Minibinder designs against a Streptomyces tetratricopeptide repeat protein

The binder covered a mostly helical surface of the target, a tetratricopeptide repeat protein from Streptomyces, where small nonpolar side chains lay among aromatic and charged ones. The 80-residue minibinder met this surface with its second and third helices. All structures and outcomes here were computed, not measured, and real binding may differ.

Target sequence: MPLAERALRIDEAAYGPDDPYVSFDLVALATVHADLGDYATAVPLIARALRIREAHYPPDHLYIGYALLFKAQALHALNDPSAGEPARRGADILHRQLGRTHPKTEDAFALADRLRG

Starting binder, the first lead: MSLEELIKKLAKASAEGNEEEADETIDQIKREIHKGFPPEDREDLYPSLIAFVVALENASEEEAKKLAEKFIEYVKKFEQ

Each design was built on the current lead and compared with it. Changes always refer to binder residues.

Design 1. K30Y with P39I was predicted to bind far more loosely than the current lead. In helix 2, K30 had formed salt bridges with target D11 and D25, while P39 in helix 3 had rested on target Y63. The variant had no reliable pose. Tyrosine cannot balance those acids, a plausible cost, though P39I may have contributed.

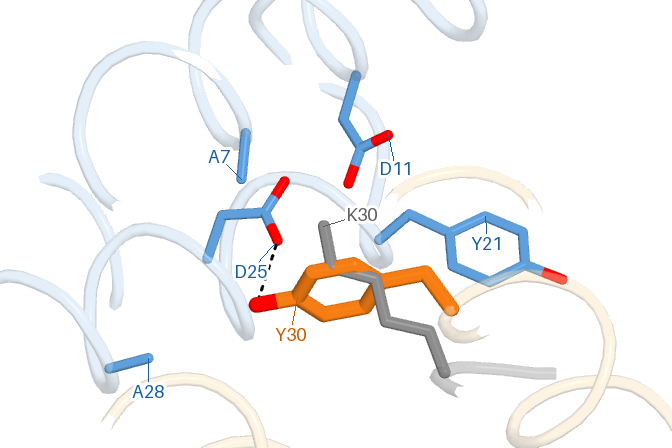
K30Y near target A7, D11, Y21 and D25, with the old side chain gray, the new one orange and target residues blue. Each close-up shows one of several predicted models, with close polar atoms joined by dashes; the text counts only contacts that most of the models share.

Design 2. Predicted binding deteriorated sharply after R31K and Y46D. R31 in helix 2 had only grazed target Y21, whereas Y46 in helix 3 had hydrogen-bonded to it and lain against target F24. No dependable complex emerged. Trading a ring for a short acid beside these aromatics seemed the likelier problem.

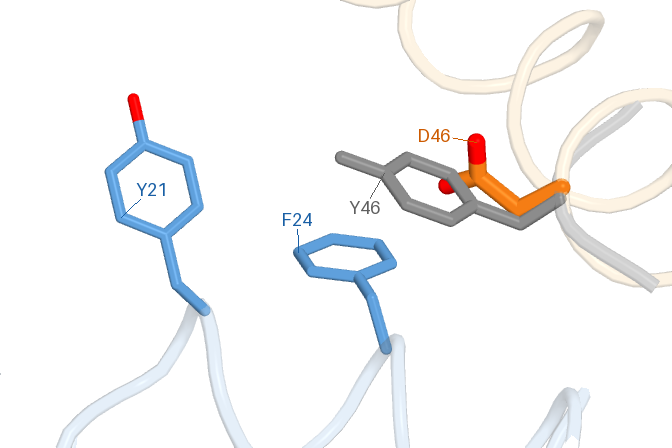
Y46D beside target Y21 and F24.

Design 3. Applied together, I50L and E57Y were predicted to be highly detrimental. In helix 3, I50 had touched target A28 and V32, and E57 had hydrogen-bonded to the backbone of target M1, L3 and A4. The variant's placement was uncertain. An acid suits the exposed amides at the start of a helix, and tyrosine probably could not take over that role.

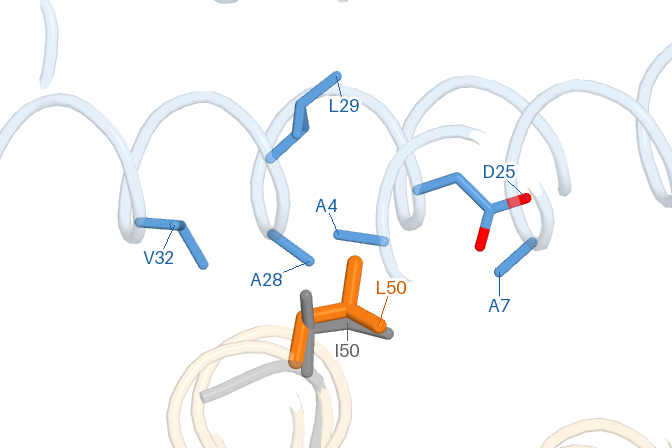
I50L among target A4, A7, A28, L29 and V32.

Design 4. The R42K, E57L variant was modelled as a much weaker binder than the current lead. R42 in helix 3 had hydrogen-bonded to target Y63. Lysine kept its charge, but a leucine side chain at 57 could make no hydrogen bonds to the target backbone. With no credible pose, the separate effects remained unclear.

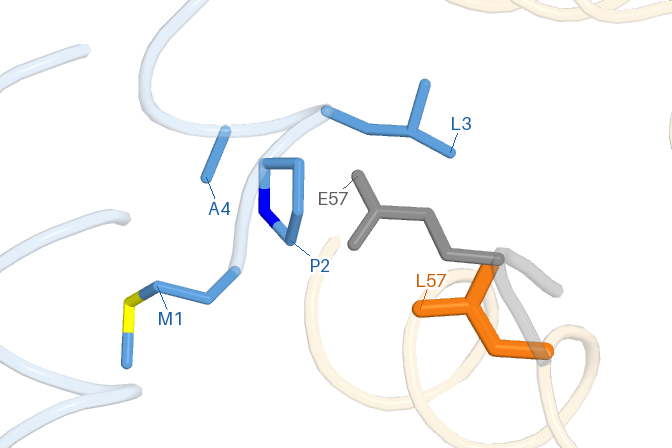
E57L beside target M1, P2, L3 and A4.

Design 5. S14D with P39K was expected to bind far more loosely. S14 in helix 1 had just brushed target L3, and P39 had leaned on target Y63. The binder found no convincing placement. Both changes brought charge near hydrophobic surface, and losing proline may also have loosened the start of helix 3.

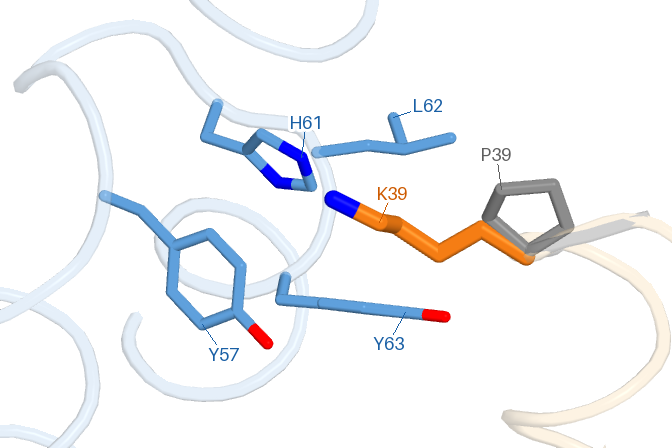
P39K, laid onto the earlier design's pose, near target Y57, H61, L62 and Y63.

Design 6. Computed binding fell steeply after Y46H and V53K. Y46 had engaged target Y21 and F24, and V53, further along helix 3, had covered target L3 and A4. Again the pose was unreliable. A smaller, more polar ring and a charge over a nonpolar patch could each have hurt.

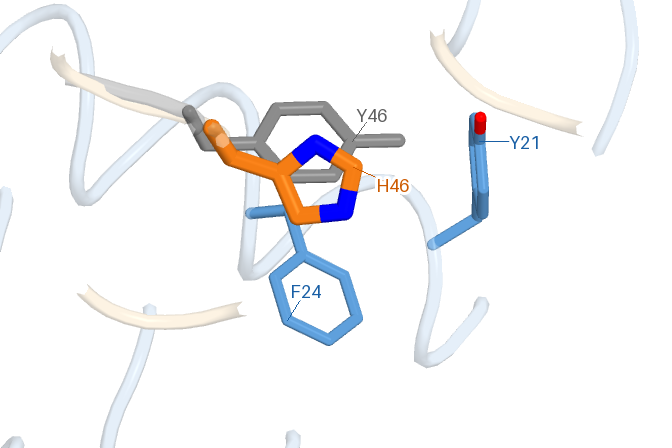
Y46H beside target Y21 and F24.

Design 7. E43Q and I50Y were predicted to be strongly beneficial. In helix 3, Q43 replaced a salt bridge to target R53 with a hydrogen bond and stayed against target Y66. Where I50 had touched target A28 and V32, Y50 lay against target A4, A7, D25, A28 and L29 and hydrogen-bonded to D25. The small alanines apparently left room for a ring with a polar tip, though neither change was tested alone. Binder E40 lost its packing on target Y66, and binder Y46 its hydrogen bond to target Y21. This design became the current lead.

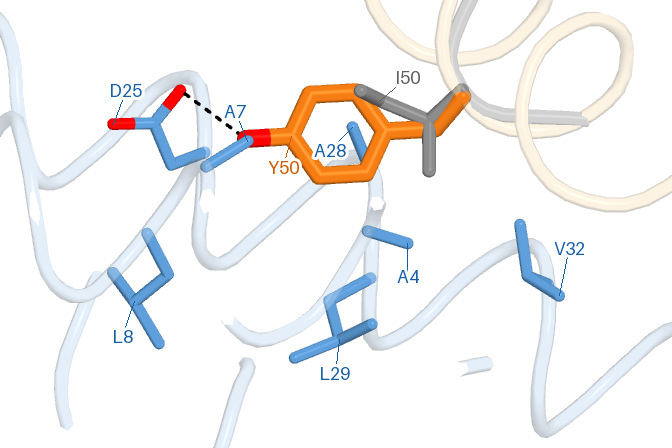
I50Y among target A4, A7, D25, A28 and L29.

Design 8. The E19T, E57A variant was a much weaker binder in the prediction. Position 19 in helix 2 remained marginal, skimming target R6 and now L3. E57 had lain along target M1, P2 and L3 and hydrogen-bonded to the L3 backbone, whereas alanine kept no lasting contact. That lost anchor was the more likely cause.

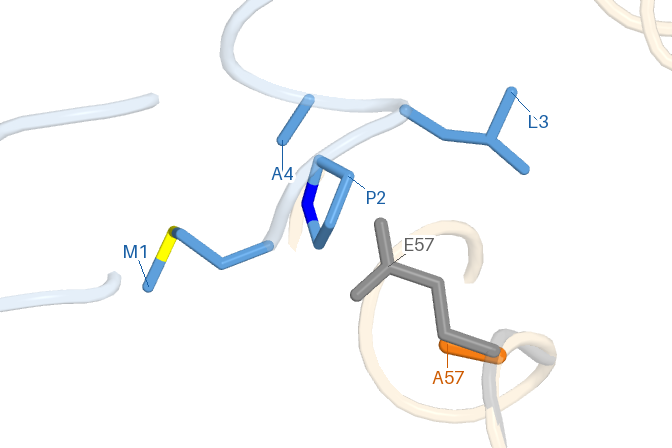
E57A beside target M1, P2, L3 and A4.

Design 9. H34M with A51R was predicted to bind more tightly. In helix 2, methionine lay against target Y21 and F24 as histidine had, offering them a flexible nonpolar surface. In helix 3, A51 had hardly reached target V32, but the longer R51 formed a salt bridge with target D35. Either change could have helped, and both were carried forward in the current lead.

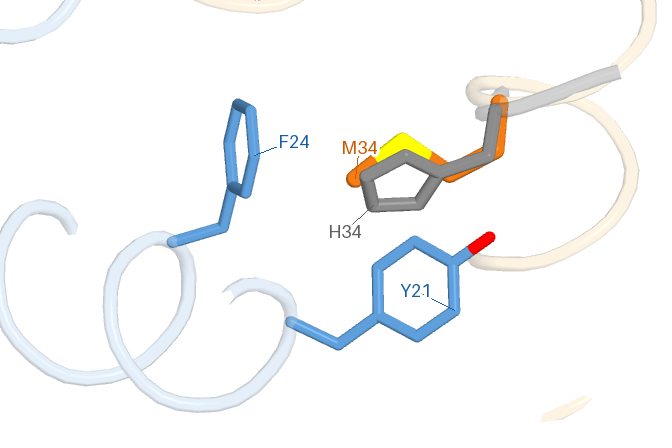
H34M beside target Y21 and F24.

Design 10. Modelled binding deteriorated greatly after S14M and Y50R, and no trustworthy pose remained. S14 had been peripheral, near target L3, while Y50 had filled the hollow around target A7, A28 and L29. Arginine might in principle pair with target D25, but its charge probably suited the nonpolar walls poorly.

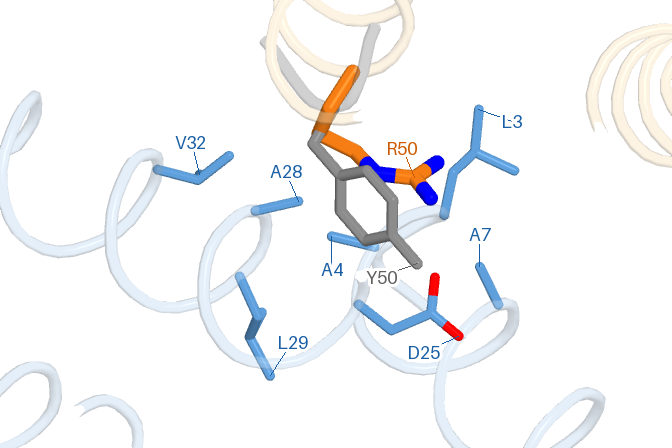
Y50R among target A4, A7, D25, A28 and L29.

Design 11. Y50K and R51H were predicted to be severely detrimental. They removed the ring from the hollow and the arginine that had paired with target D35, leaving the pose unresolved. Lysine likely posed the same burial problem as arginine at 50, and histidine, shorter and mostly neutral, was a doubtful partner for an acid.

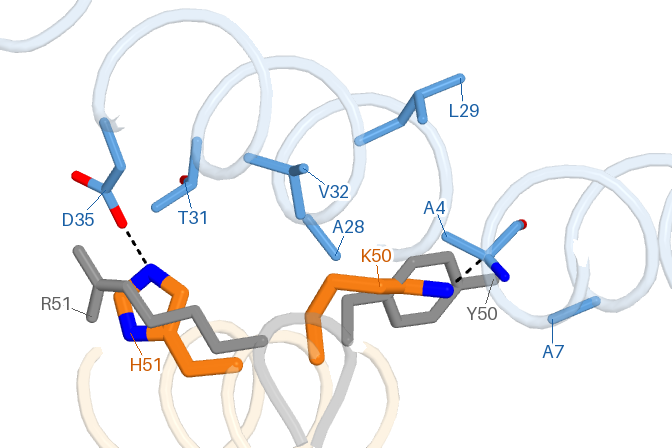
Y50K and R51H near target A4, A7, A28, L29 and D35.

Design 12. The D44E, E57R variant was computed to be a weaker binder. In helix 3, E44 kept the salt bridge that D44 had made with target K104. R57 touched only target P2, giving up the backbone hydrogen bonds to target L3 and A4, presumably because arginine cannot accept them. Binder I26 gained contact with target L3, and binder E40 a salt bridge with target K104, evidently without making up the loss.

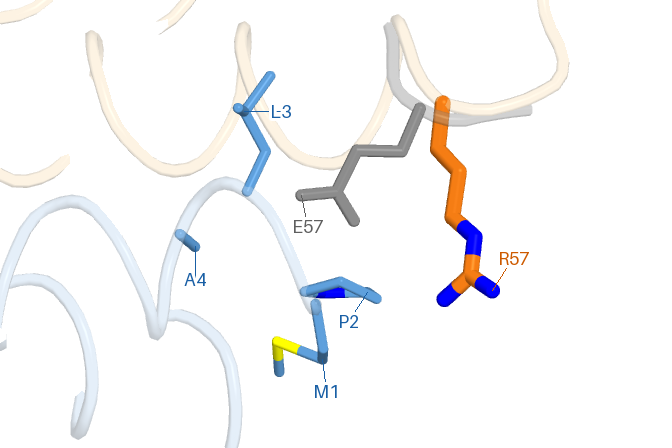
E57R beside target M1, P2, L3 and A4.

Design 13. I26W with K30E was expected to bind far more loosely. In helix 2, W26 settled against target A7, which isoleucine had scarcely met. K30 had hydrogen-bonded to the A7 backbone and bridged target D11 and D25, but E30 faced those acids with a like charge, and repulsion probably dominated. Binder M34 also lost contact with target F24, and binder E57 shifted its hold.

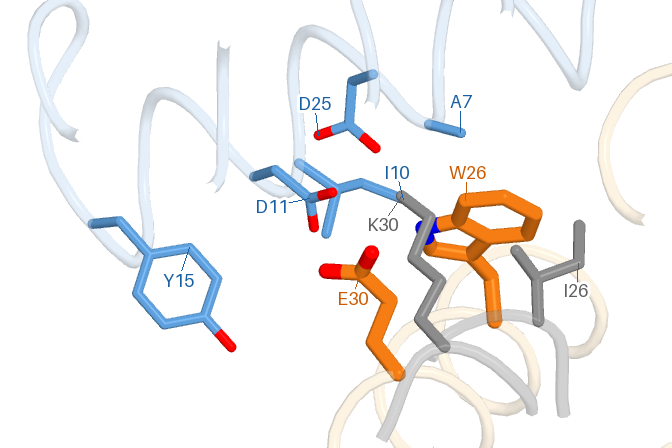
K30E and I26W near target A7, I10, D11 and D25.

Design 14. Predicted binding dropped sharply after Y46T and E57R. Y46 had spanned target F24 and D25, while the shorter threonine reached only F24. R57 again retained just target P2, and binder D23 left target I10. The drop exceeded that of design 12, which shared E57R, suggesting that the ring at 46 mattered.

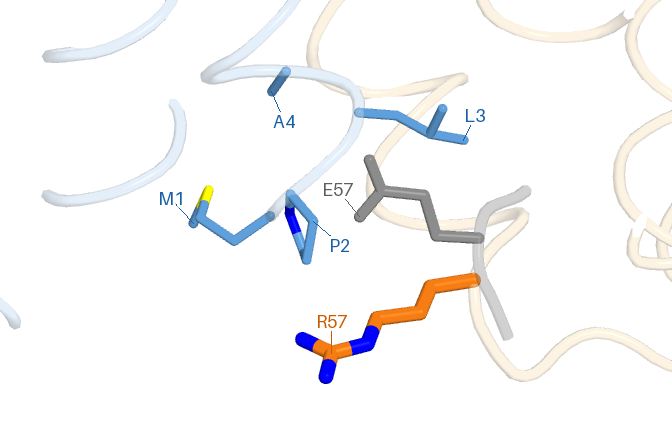
E57R near target M1, P2, L3 and A4.

Design 15. D44E and Y50A were predicted to be detrimental. E44 again preserved the salt bridge to target K104. A50 touched only target A28, losing the rest of the hollow and the hydrogen bond to target D25. The binder kept a defined pose, hinting that an underfilled hollow was better tolerated than a charge within it.

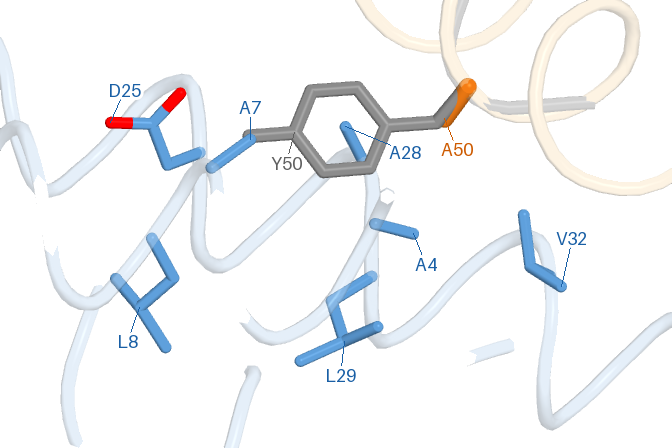
Y50A among target A4, A7, D25, A28 and L29.

Design 16. The R42K, P47N variant was modelled as a stronger binder and became the current lead. In helix 3, K42 gave up arginine's hydrogen bond to target Y63 and only skirted F24 and Y63. N47 kept proline's contact with target T31 but not A28. These losses did not explain the gain. Removing proline may have let the helix settle, since binder Q43 and E40 gained hydrogen bonds to the target F24 backbone and Y66 respectively. R42K had also appeared in design 4, which pointed to E57L as the likelier liability there.

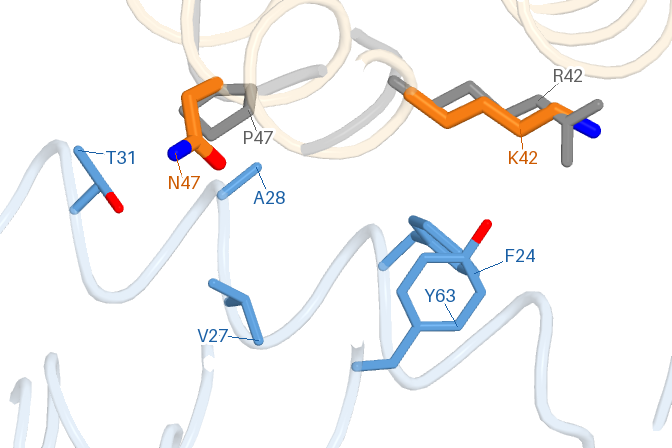
P47N and R42K near target F24, A28, T31 and Y63.

Design 16 was the best overall, predicted to bind far better than the start, with a confidently modelled interface. It carried H34M, R42K, E43Q, P47N, I50Y and A51R.

Final binder: MSLEELIKKLAKASAEGNEEEADETIDQIKREIMKGFPPEDKQDLYNSLYRFVVALENASEEEAKKLAEKFIEYVKKFEQ

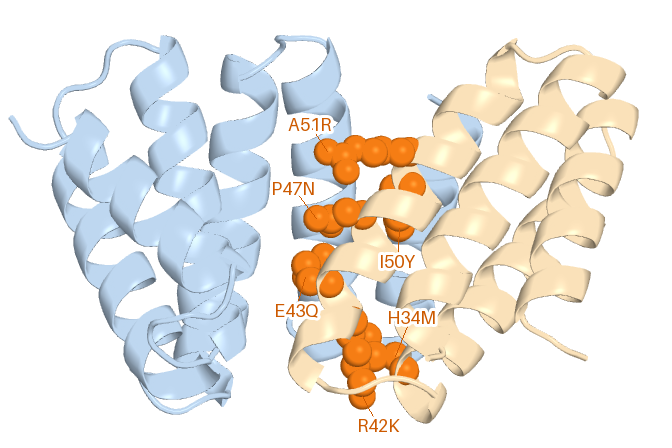
The whole final complex, with the target pale blue, the binder pale orange and side chains that differ from the start as orange spheres.

Although changes always came in pairs, the predictions favored a consistent set of side chains. Binder position 50 was best served by tyrosine, filling the hollow lined by target A4, A7, A28 and L29 and bonding to D25. Position 57 favored glutamate against the backbone of target L3 and A4, and position 30 lysine between target D11 and D25. Tyrosine at 46 and methionine at 34 covered the aromatic patch around target F24, while valine at 53 covered target L3 and A4.

Around this core, the favored design had arginine at 51 for target D35, an acid at 44 for target K104, glutamine at 43 near target R53 and Y66, and asparagine at 47 against target T31. The predictions argued against a positive charge or a tiny side chain at 50, an acid at 30, a smaller residue at 46, and every replacement tried for E57.